# Substitutions in an antibody Fv against a YolD-like protein

The target is a YolD-like protein from Brevibacillus, possibly a single domain of it. Its site centres on a helix bearing acidic and hydrophobic side chains, together with the preceding loop and a neighbouring, partly nonpolar patch.

Target sequence: MAKKIDDLFGSMRMILPEYKAEIQRMSADRDLEPRPNVDEADFDEACFRIYDSTQYDYAITVKWFREMRRGLGVFETDWGVVKEIDAVRKRFKLVSDWDAKWIRIEDVVSVTK

Starting Fv: VH: QVQLVQSGAEVKKPGSSVKVSCKASGGTINDHRVSWVRQAPGQGLEWMGWIFAIIDIANYAQKFQGRVIITADESSNTAYMELNSLKSEDTAVYYCAKAEYEAVLVNGKLVYLTLAIWGQGTMVTVSS VL: DIVLTQTPLSLPVSLGDQASISCRSSQSFVDSYGNYRFHWYLQKPGQSPKLLIYKASNRASGVPDRFSGSGSGTDFTLKISRVEAEDLGVYFCSQTNESYQYTFGAGTKLELK

Predicted starting complex, target first:
Amino acid sequence: MAKKIDDLFGSMRMILPEYKAEIQRMSADRDLEPRPNVDEADFDEACFRIYDSTQYDYAITVKWFREMRRGLGVFETDWGVVKEIDAVRKRFKLVSDWDAKWIRIEDVVSVTK
Amino acid sequence: QVQLVQSGAEVKKPGSSVKVSCKASGGTINDHRVSWVRQAPGQGLEWMGWIFAIIDIANYAQKFQGRVIITADESSNTAYMELNSLKSEDTAVYYCAKAEYEAVLVNGKLVYLTLAIWGQGTMVTVSS
Amino acid sequence: DIVLTQTPLSLPVSLGDQASISCRSSQSFVDSYGNYRFHWYLQKPGQSPKLLIYKASNRASGVPDRFSGSGSGTDFTLKISRVEAEDLGVYFCSQTNESYQYTFGAGTKLELK
């Protein structure tokens, strides 16, 4: 289970908006995890892979921590090509055919191809 | 062998700014984050911030947020630290430092050594 | 907000003595590999700091085996089994937080009686 979460989404699900809000409320109170202390070498490596994606337009899988309360949050995983690095806001834009999102560099846990 | 060579000593007046350089040789400035650490005379070490040159992102200690600007120029293989609105308590030796992988394998792996390579230090004196 | 408290601040010794330096952190940081993000540096007179011990207990290359690091949680110790003249200087503990920021202790000056 945890290994699959690192590399790919689970099953895709269609969630009605009213159910999404209820699920988020329940999950936010029970499933929060502490912010991980990612090893410095792994952080430097992840930043290199994010940079390389901008240069060579290859897709990467990014796992990151989404903070929801102070020091507590959930892990997210997504796939895409890094299209932009915003040095001022310390974030990068991960883009796929169906999604585009900004992820903070300091929230990155791992980057894999 | 990577070396970090810093610019020379400076004497500054209160309210002015200083910009210290840190040039890498025998390696590159952008392979790891470059930190700036200062040491007031007879005092301990104080981390100021880092730059990761390859992605051009800096991180600052809260104490220096708004007064320090850390940058890098990959073409000259040099990192810079600029400290503004200088006060007498900013009198210190300013070091740049970066991580380095161990030259030899330990159990078949390269070992990441945090803040292992240090520049020689730059004395900045702030006096009237 | 990390505070590293070193004791003692001054440690007078004779050559050949055993020396012990303590460092207490206000917070513990353990990475995903189970390693403490805690390190020891030596600054000899007139020199830049030098890494001695990384991840609490590992000697950097070229560091003599008379140096040993130990500890867990928030309490860490550096020991020198037999002090030599080249060991004199100021010892700093250091810790890296979850945002890859560094904190140093105030230092312990190892000096001759």

All structures and binding changes here are computed for each variant rather than measured. Numbering is sequential along each chain. Binder residues are labelled heavy or light, and unlabelled residues belong to the target. Each trial modifies the baseline, the best design so far.

## Trial 1

Introduced into the binder, light Arg37 to Tyr and light Tyr102 to Trp give a predicted affinity that is severely compromised. In the baseline, light Arg37 rests against Asn37 and hydrogen-bonds to the Val38 backbone, while light Tyr102 hydrogen-bonds to Glu40. The variant cannot be placed reliably, leaving the cause unresolved, and is discarded.

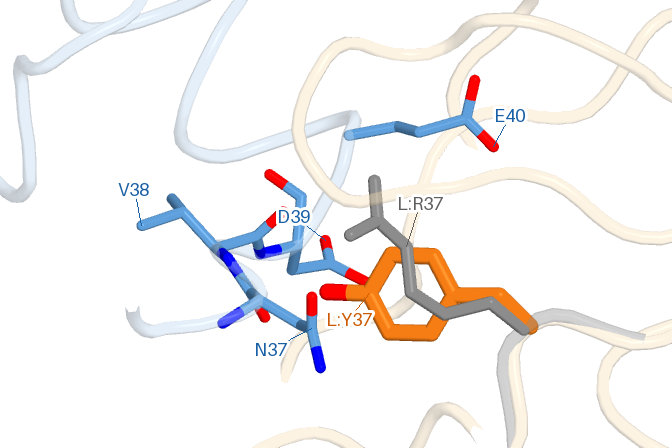
Light Arg37 to Tyr is overlaid on the baseline pose, with the old side chain gray, the new one orange and target Asn37 through Glu40 blue. The close-ups each come from a single predicted structure, whose polar contacts are dashed; the description keeps to bonds found in a majority of the models.

## Trial 2

When heavy Phe52 to Tyr and heavy Ile57 to Glu are tried, modelled binding drops. The original residues cover Asp44, Cys47 and Phe48, and Ala87, Lys90 and Ile105, respectively. The variant docks differently, with heavy Tyr52 hydrogen-bonding to Arg49 and Asp52 and heavy Glu57 grazing Tyr56. Added polarity may suit the original, largely nonpolar surface poorly. The baseline stands.

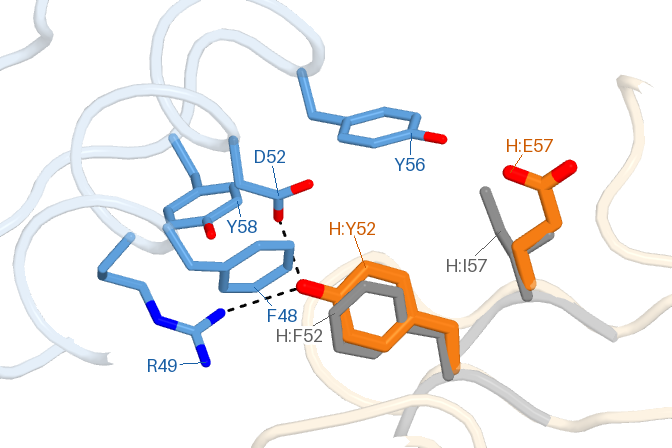
Heavy Phe52 to Tyr and heavy Ile57 to Glu appear near Arg49, Asp52 and Tyr56, with the old binder overlaid on the new pose.

## Trial 3

Binding under heavy Tyr112 to Asn is predicted to be impaired. The tyrosine lies across Glu40, Ala41 and Asp44 and hydrogen-bonds to Asp44. Asparagine, apparently too short to span this stretch of helix, reaches only Glu40, and light Thr96 loses its own contact there. The substitution is dropped.

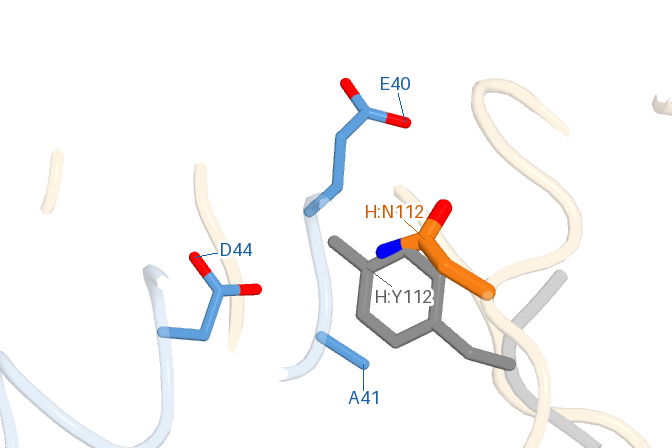
Heavy Tyr112 to Asn is shown with Glu40, Ala41 and Asp44.

## Trial 4

With light Phe29 to Thr and light Arg37 to Tyr in place, the binder is predicted to fall far short of the baseline. Both original side chains lean on Asn37, so changing them may loosen the hold on the target loop. No dependable pose emerges to confirm this, and neither is kept.

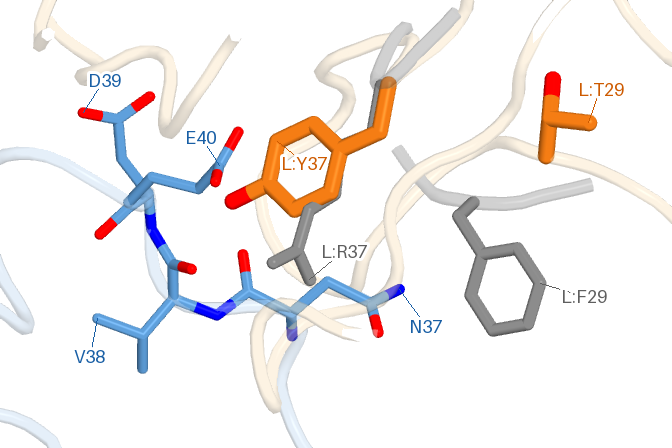
Light Phe29 to Thr and light Arg37 to Tyr are overlaid on the baseline pose beside Asn37 through Glu40.

## Trial 5

Introduced together, heavy Phe52 to Leu, light Asp31 to Thr and light Thr96 to Tyr give a much lower computed affinity. They remove a ring from Cys47 and Phe48, remove a like charge near Asp39 and add bulk beside Glu40. Any relief of repulsion seems outweighed, but the variant has no trustworthy pose and is set aside.

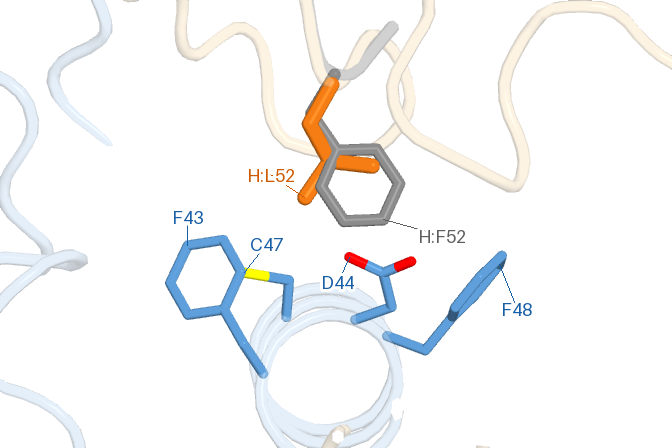
Heavy Phe52 to Leu is overlaid on the baseline pose beside Phe43, Asp44, Cys47 and Phe48.

## Trial 6

When light Phe29 to Leu is tried alone, modelled binding drops sharply. The phenylalanine's only target contact is Asn37, yet the variant finds no reliable placement. That contact hardly explains so large a loss; the ring may also support the shape of CDR-L1. Phenylalanine stays.

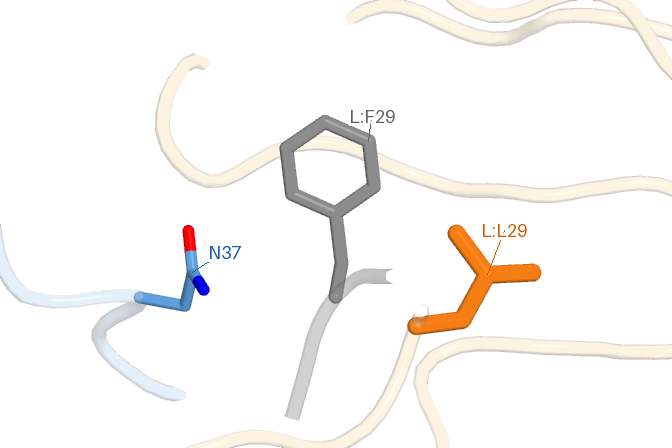
Light Phe29 to Leu is overlaid on the baseline pose beside Asn37.

## Trial 7

Binding under heavy Asp31 to Arg and light Tyr102 to Arg is predicted to be improved. Heavy Asp31 merely brushes Phe48, whereas the arginine lies against it and forms a salt bridge with Glu45. Light Arg102 only skims Glu40, giving up the tyrosine's hydrogen bond. Elsewhere, heavy Asp56 meets Ala87 and heavy Phe52 leaves Phe48. Added positive charge plausibly complements the acidic helix, although neither substitution is isolated. Both enter the baseline.

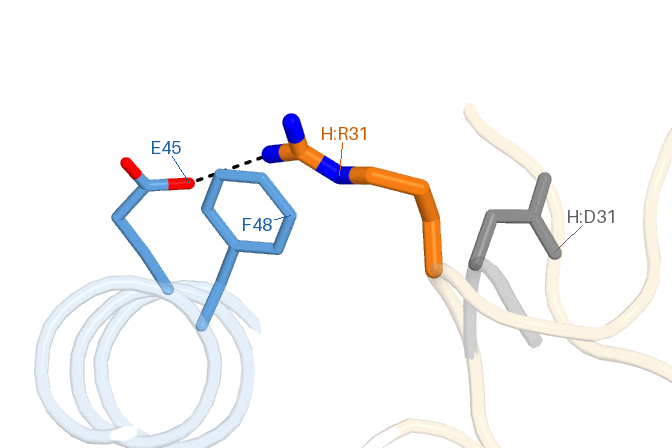
Heavy Asp31 to Arg is shown with Glu45 and Phe48.

## Trial 8

With heavy Ile57 to Tyr in place, the binder is predicted to roughly match the baseline. The ring keeps Lys90 and Ile105 and exchanges Ala87 for Phe43, which heavy Trp50 no longer touches. New light-chain hydrogen bonds to the Val38 and Asp39 backbone accompany a lost Arg35 contact. Gains and losses seem to cancel, and isoleucine is retained.

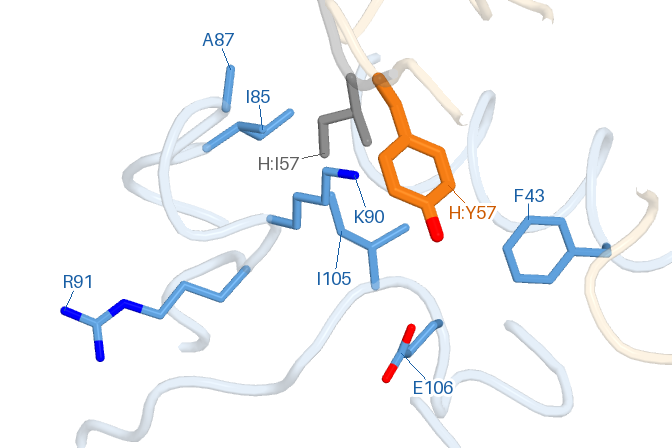
Heavy Ile57 to Tyr is shown amid Phe43, Ala87, Lys90 and Ile105.

## Trial 9

Introduced into the binder, heavy Arg31 to Tyr, heavy Arg33 to Leu and light Ser99 to Thr give a greatly reduced predicted affinity. The arginines supply salt bridges to Glu40, Asp44 and Glu45, while light Ser99 has no persistent contact. Lost charge pairing is a likely cause, though the variant's placement is uncertain. The baseline is unchanged.

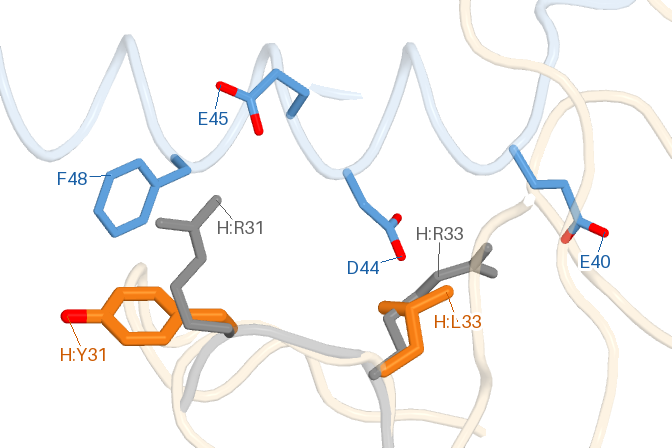
Heavy Arg31 to Tyr and heavy Arg33 to Leu are overlaid on the baseline pose beside Glu40, Asp44, Glu45 and Phe48.

## Trial 10

When light Arg37 to Ser is tried, modelled binding holds about steady. Serine gives up Asn37 and Val38, and other losses include the bridge from heavy Arg31 to Glu45. New hydrogen bonds from heavy Tyr112 to Glu40 and light Ser32 to the Asp39 backbone may compensate. Arginine stays, but its removal alone seems unlikely to explain trials 1 and 4.

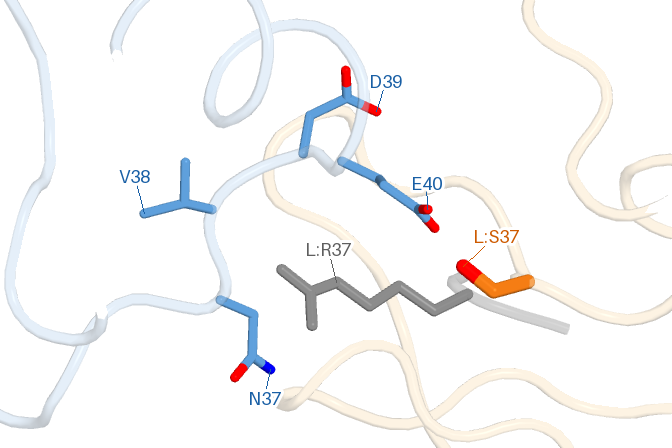
Light Arg37 to Ser is shown with Asn37 through Glu40.

## Trial 11

Binding under heavy Phe52 to Trp is predicted to be impaired. The indole keeps Asp44 and Cys47 and adds Phe43, but heavy Trp50, heavy Ile55 and heavy Asp56 lose Phe43, Cys47 and Ala87, respectively. The larger ring probably crowds its CDR-H2 neighbours, and it is not adopted.

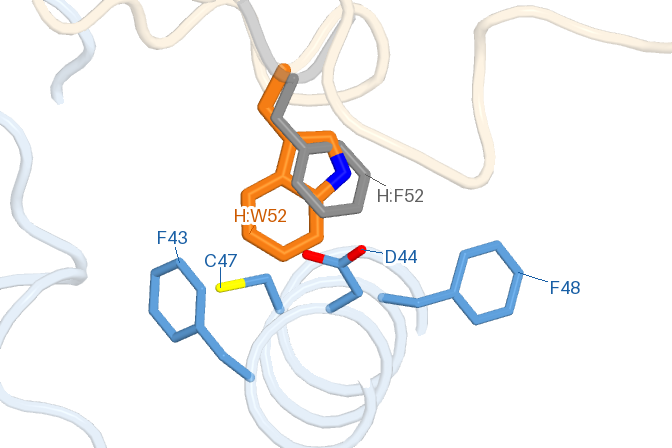
Heavy Phe52 to Trp is shown with Phe43, Asp44, Cys47 and Phe48.

## Trial 12

With heavy Phe52 to Tyr, heavy Tyr112 to Arg and light Tyr100 to Pro in place, the binder is predicted to underperform the baseline by a wide margin. Heavy Tyr52 adds hydrogen bonding to Asp44, but heavy Arg112 retains only Ala41, and light Pro100 loses Phe43 and scarcely reaches Glu40. Heavy Trp50 also leaves Phe43. Lost aromatic packing may dominate, and none is kept.

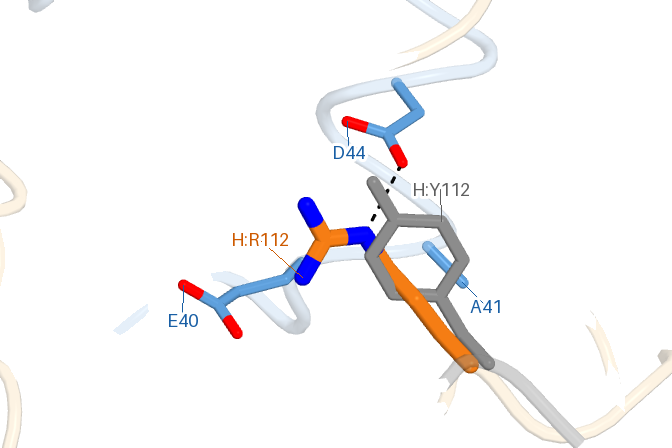
Heavy Tyr112 to Arg is shown with Glu40, Ala41 and Asp44.

## Trial 13

Introduced together, heavy Ile54 to Trp, light Thr96 to Lys and light Tyr100 to Ile give a severely compromised computed affinity. In a shifted pose, heavy Trp54 leaves Phe48 and spreads over Cys47, Ile50, Tyr51, Ile85 and Ile105, while light Lys96 forms a salt bridge with Glu40. However, light Ile100 and heavy Trp50 both miss Phe43, and heavy Arg31 switches from Glu45 to Asp52. The new contacts apparently cannot offset those displaced, and the baseline stands.

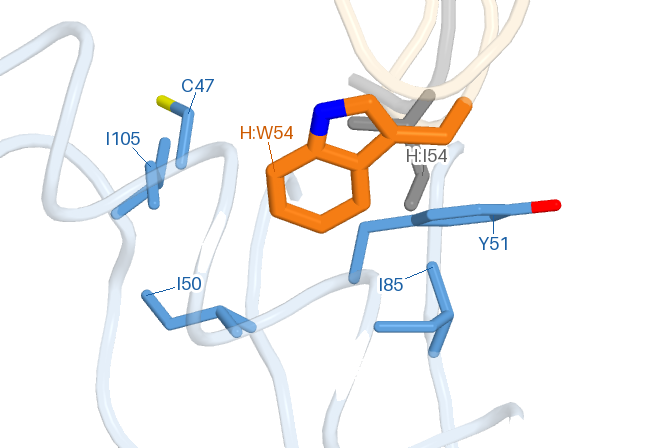
Heavy Ile54 to Trp appears near Cys47, Ile50, Tyr51, Ile85 and Ile105, with the old binder overlaid on the new pose.

## Trial 14

When heavy Ile57 to Arg is tried, modelled binding drops steeply. Isoleucine nestles among Ala87, Lys90 and Ile105, whereas arginine only grazes Lys90 and Glu106. The pose shifts, and neighbouring heavy-chain contacts with Phe43, Ile85 and Ala87 disappear. Given the results with tyrosine and glutamate, this position seems to prefer uncharged packing. Isoleucine remains.

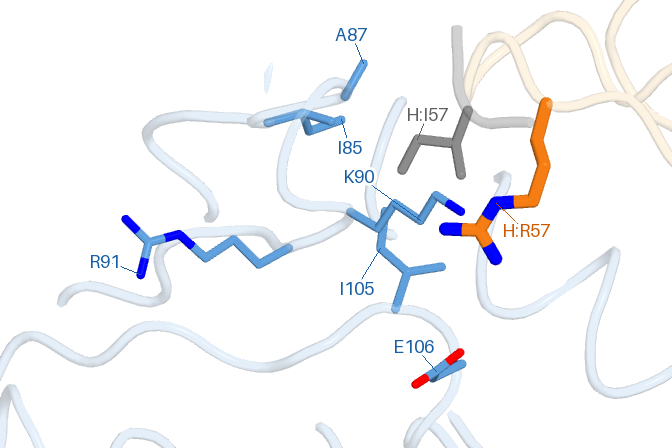
Heavy Ile57 to Arg is shown amid Ala87, Lys90, Ile105 and Glu106.

## Trial 15

Binding under heavy Phe52 to Trp, heavy Lys109 to Val and light Arg37 to Ser is predicted to be strongly impaired. Heavy Trp52 keeps Asp44 and Cys47, but its neighbours again lose Cys47 and Ala87. Light Ser37 releases the target loop, and heavy position 109 has no lasting contact before or after. The contacts do not explain why the loss exceeds that from tryptophan alone. The variant is discarded.

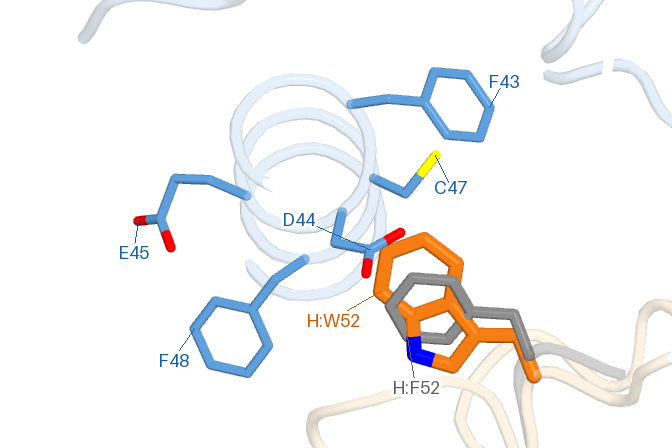
Heavy Phe52 to Trp is shown with Phe43, Asp44, Glu45, Cys47 and Phe48.

## Trial 16

With heavy Ile54 to Val in place, the binder is predicted to outbind the baseline. Valine keeps Tyr51 and relinquishes Phe48, which heavy Phe52 regains. Shortening the side chain by one carbon plausibly lets the two phenylalanine rings settle together. The substitution is carried forward.

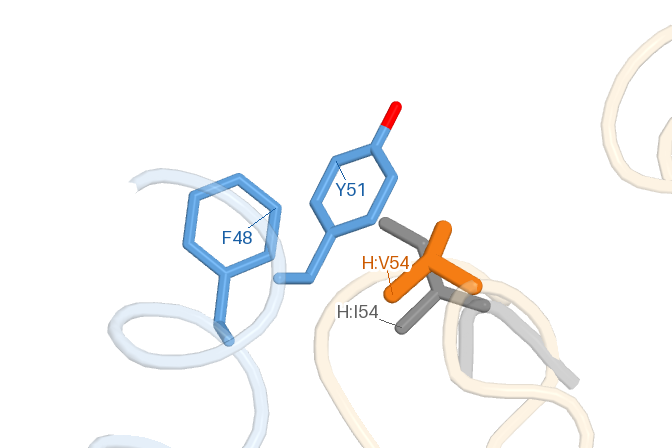
Heavy Ile54 to Val is shown with Phe48 and Tyr51.

## Trial 17

Introduced into the binder, heavy Ala99 to Arg, light Phe29 to His and light Thr96 to Ile give an improved predicted affinity. Where alanine makes no stable contact, heavy Arg99 lies along Glu40 and Ala41 and forms a salt bridge with Asp44, as heavy His32 and heavy Tyr112 lose their hydrogen bonds to that residue. Light Phe29 by now only brushes Asn37, whereas histidine keeps a ring and hydrogen-bonds to it. Light Ile96 maintains the Glu40 contact. Better charge and polar pairing may explain the gain, but no substitution is isolated. All three are kept.

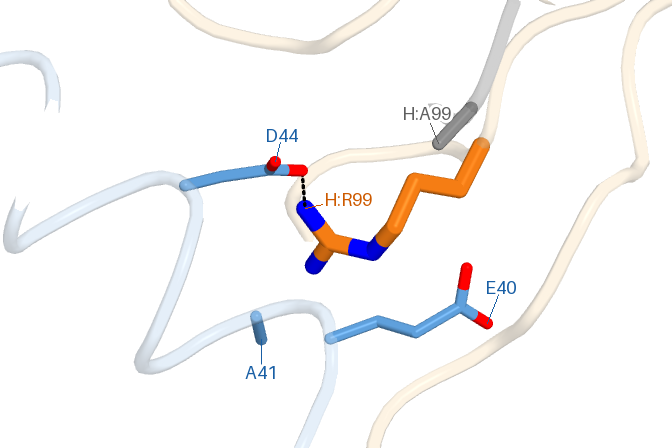
Heavy Ala99 to Arg is shown with Glu40, Ala41 and Asp44.

## Final design

The best design comes from trial 17 and is predicted to bind far better than the start. It carries heavy Arg31, heavy Val54, heavy Arg99, light His29, light Ile96 and light Arg102, the last now forming a salt bridge with Glu40.

Final Fv: VH: QVQLVQSGAEVKKPGSSVKVSCKASGGTINRHRVSWVRQAPGQGLEWMGWIFAVIDIANYAQKFQGRVIITADESSNTAYMELNSLKSEDTAVYYCAKREYEAVLVNGKLVYLTLAIWGQGTMVTVSS VL: DIVLTQTPLSLPVSLGDQASISCRSSQSHVDSYGNYRFHWYLQKPGQSPKLLIYKASNRASGVPDRFSGSGSGTDFTLKISRVEAEDLGVYFCSQINESYQRTFGAGTKLELK

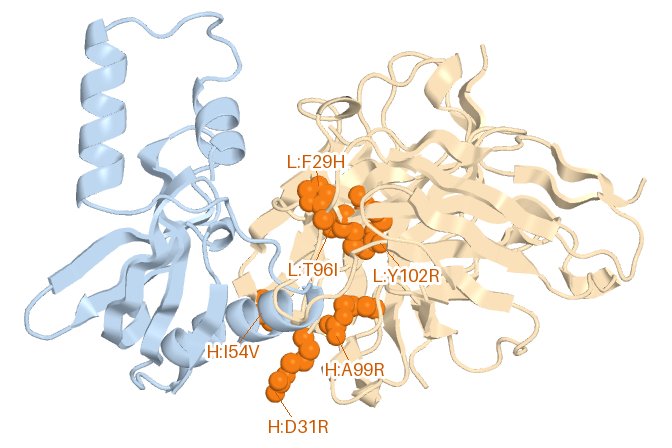
The whole final complex shows the target in pale blue, the binder in pale orange and side chains that differ from the start as orange spheres.

## What the target wants from a binder

The predictions favor arginines that reach the acidic helix: heavy 31 at Glu45, heavy 33 at Glu40 and Asp44, heavy 99 at Asp44 and light 102 at Glu40. Placement matters, since arginine at heavy 57 or heavy 112 forms no salt bridge.

Beside these charges, they favor closely fitted hydrophobic side chains: phenylalanine at heavy 52 against Cys47 and Phe48, compact valine at heavy 54 against Tyr51, and isoleucine or tyrosine at heavy 57 against Ile105. The best design also keeps rings at heavy 50 and light 100 over Phe43, tyrosine at heavy 112 over Ala41, and a ring at light 29 beside Asn37. Light 37 tolerates serine as a lone change.

The predictions disfavor charge at heavy 57, tryptophan at heavy 52, asparagine at heavy 112 and leucine at light 29. Replacing heavy Arg33 or light Tyr100, or placing tyrosine at light 37, also looks risky, although that evidence comes only from combined substitutions.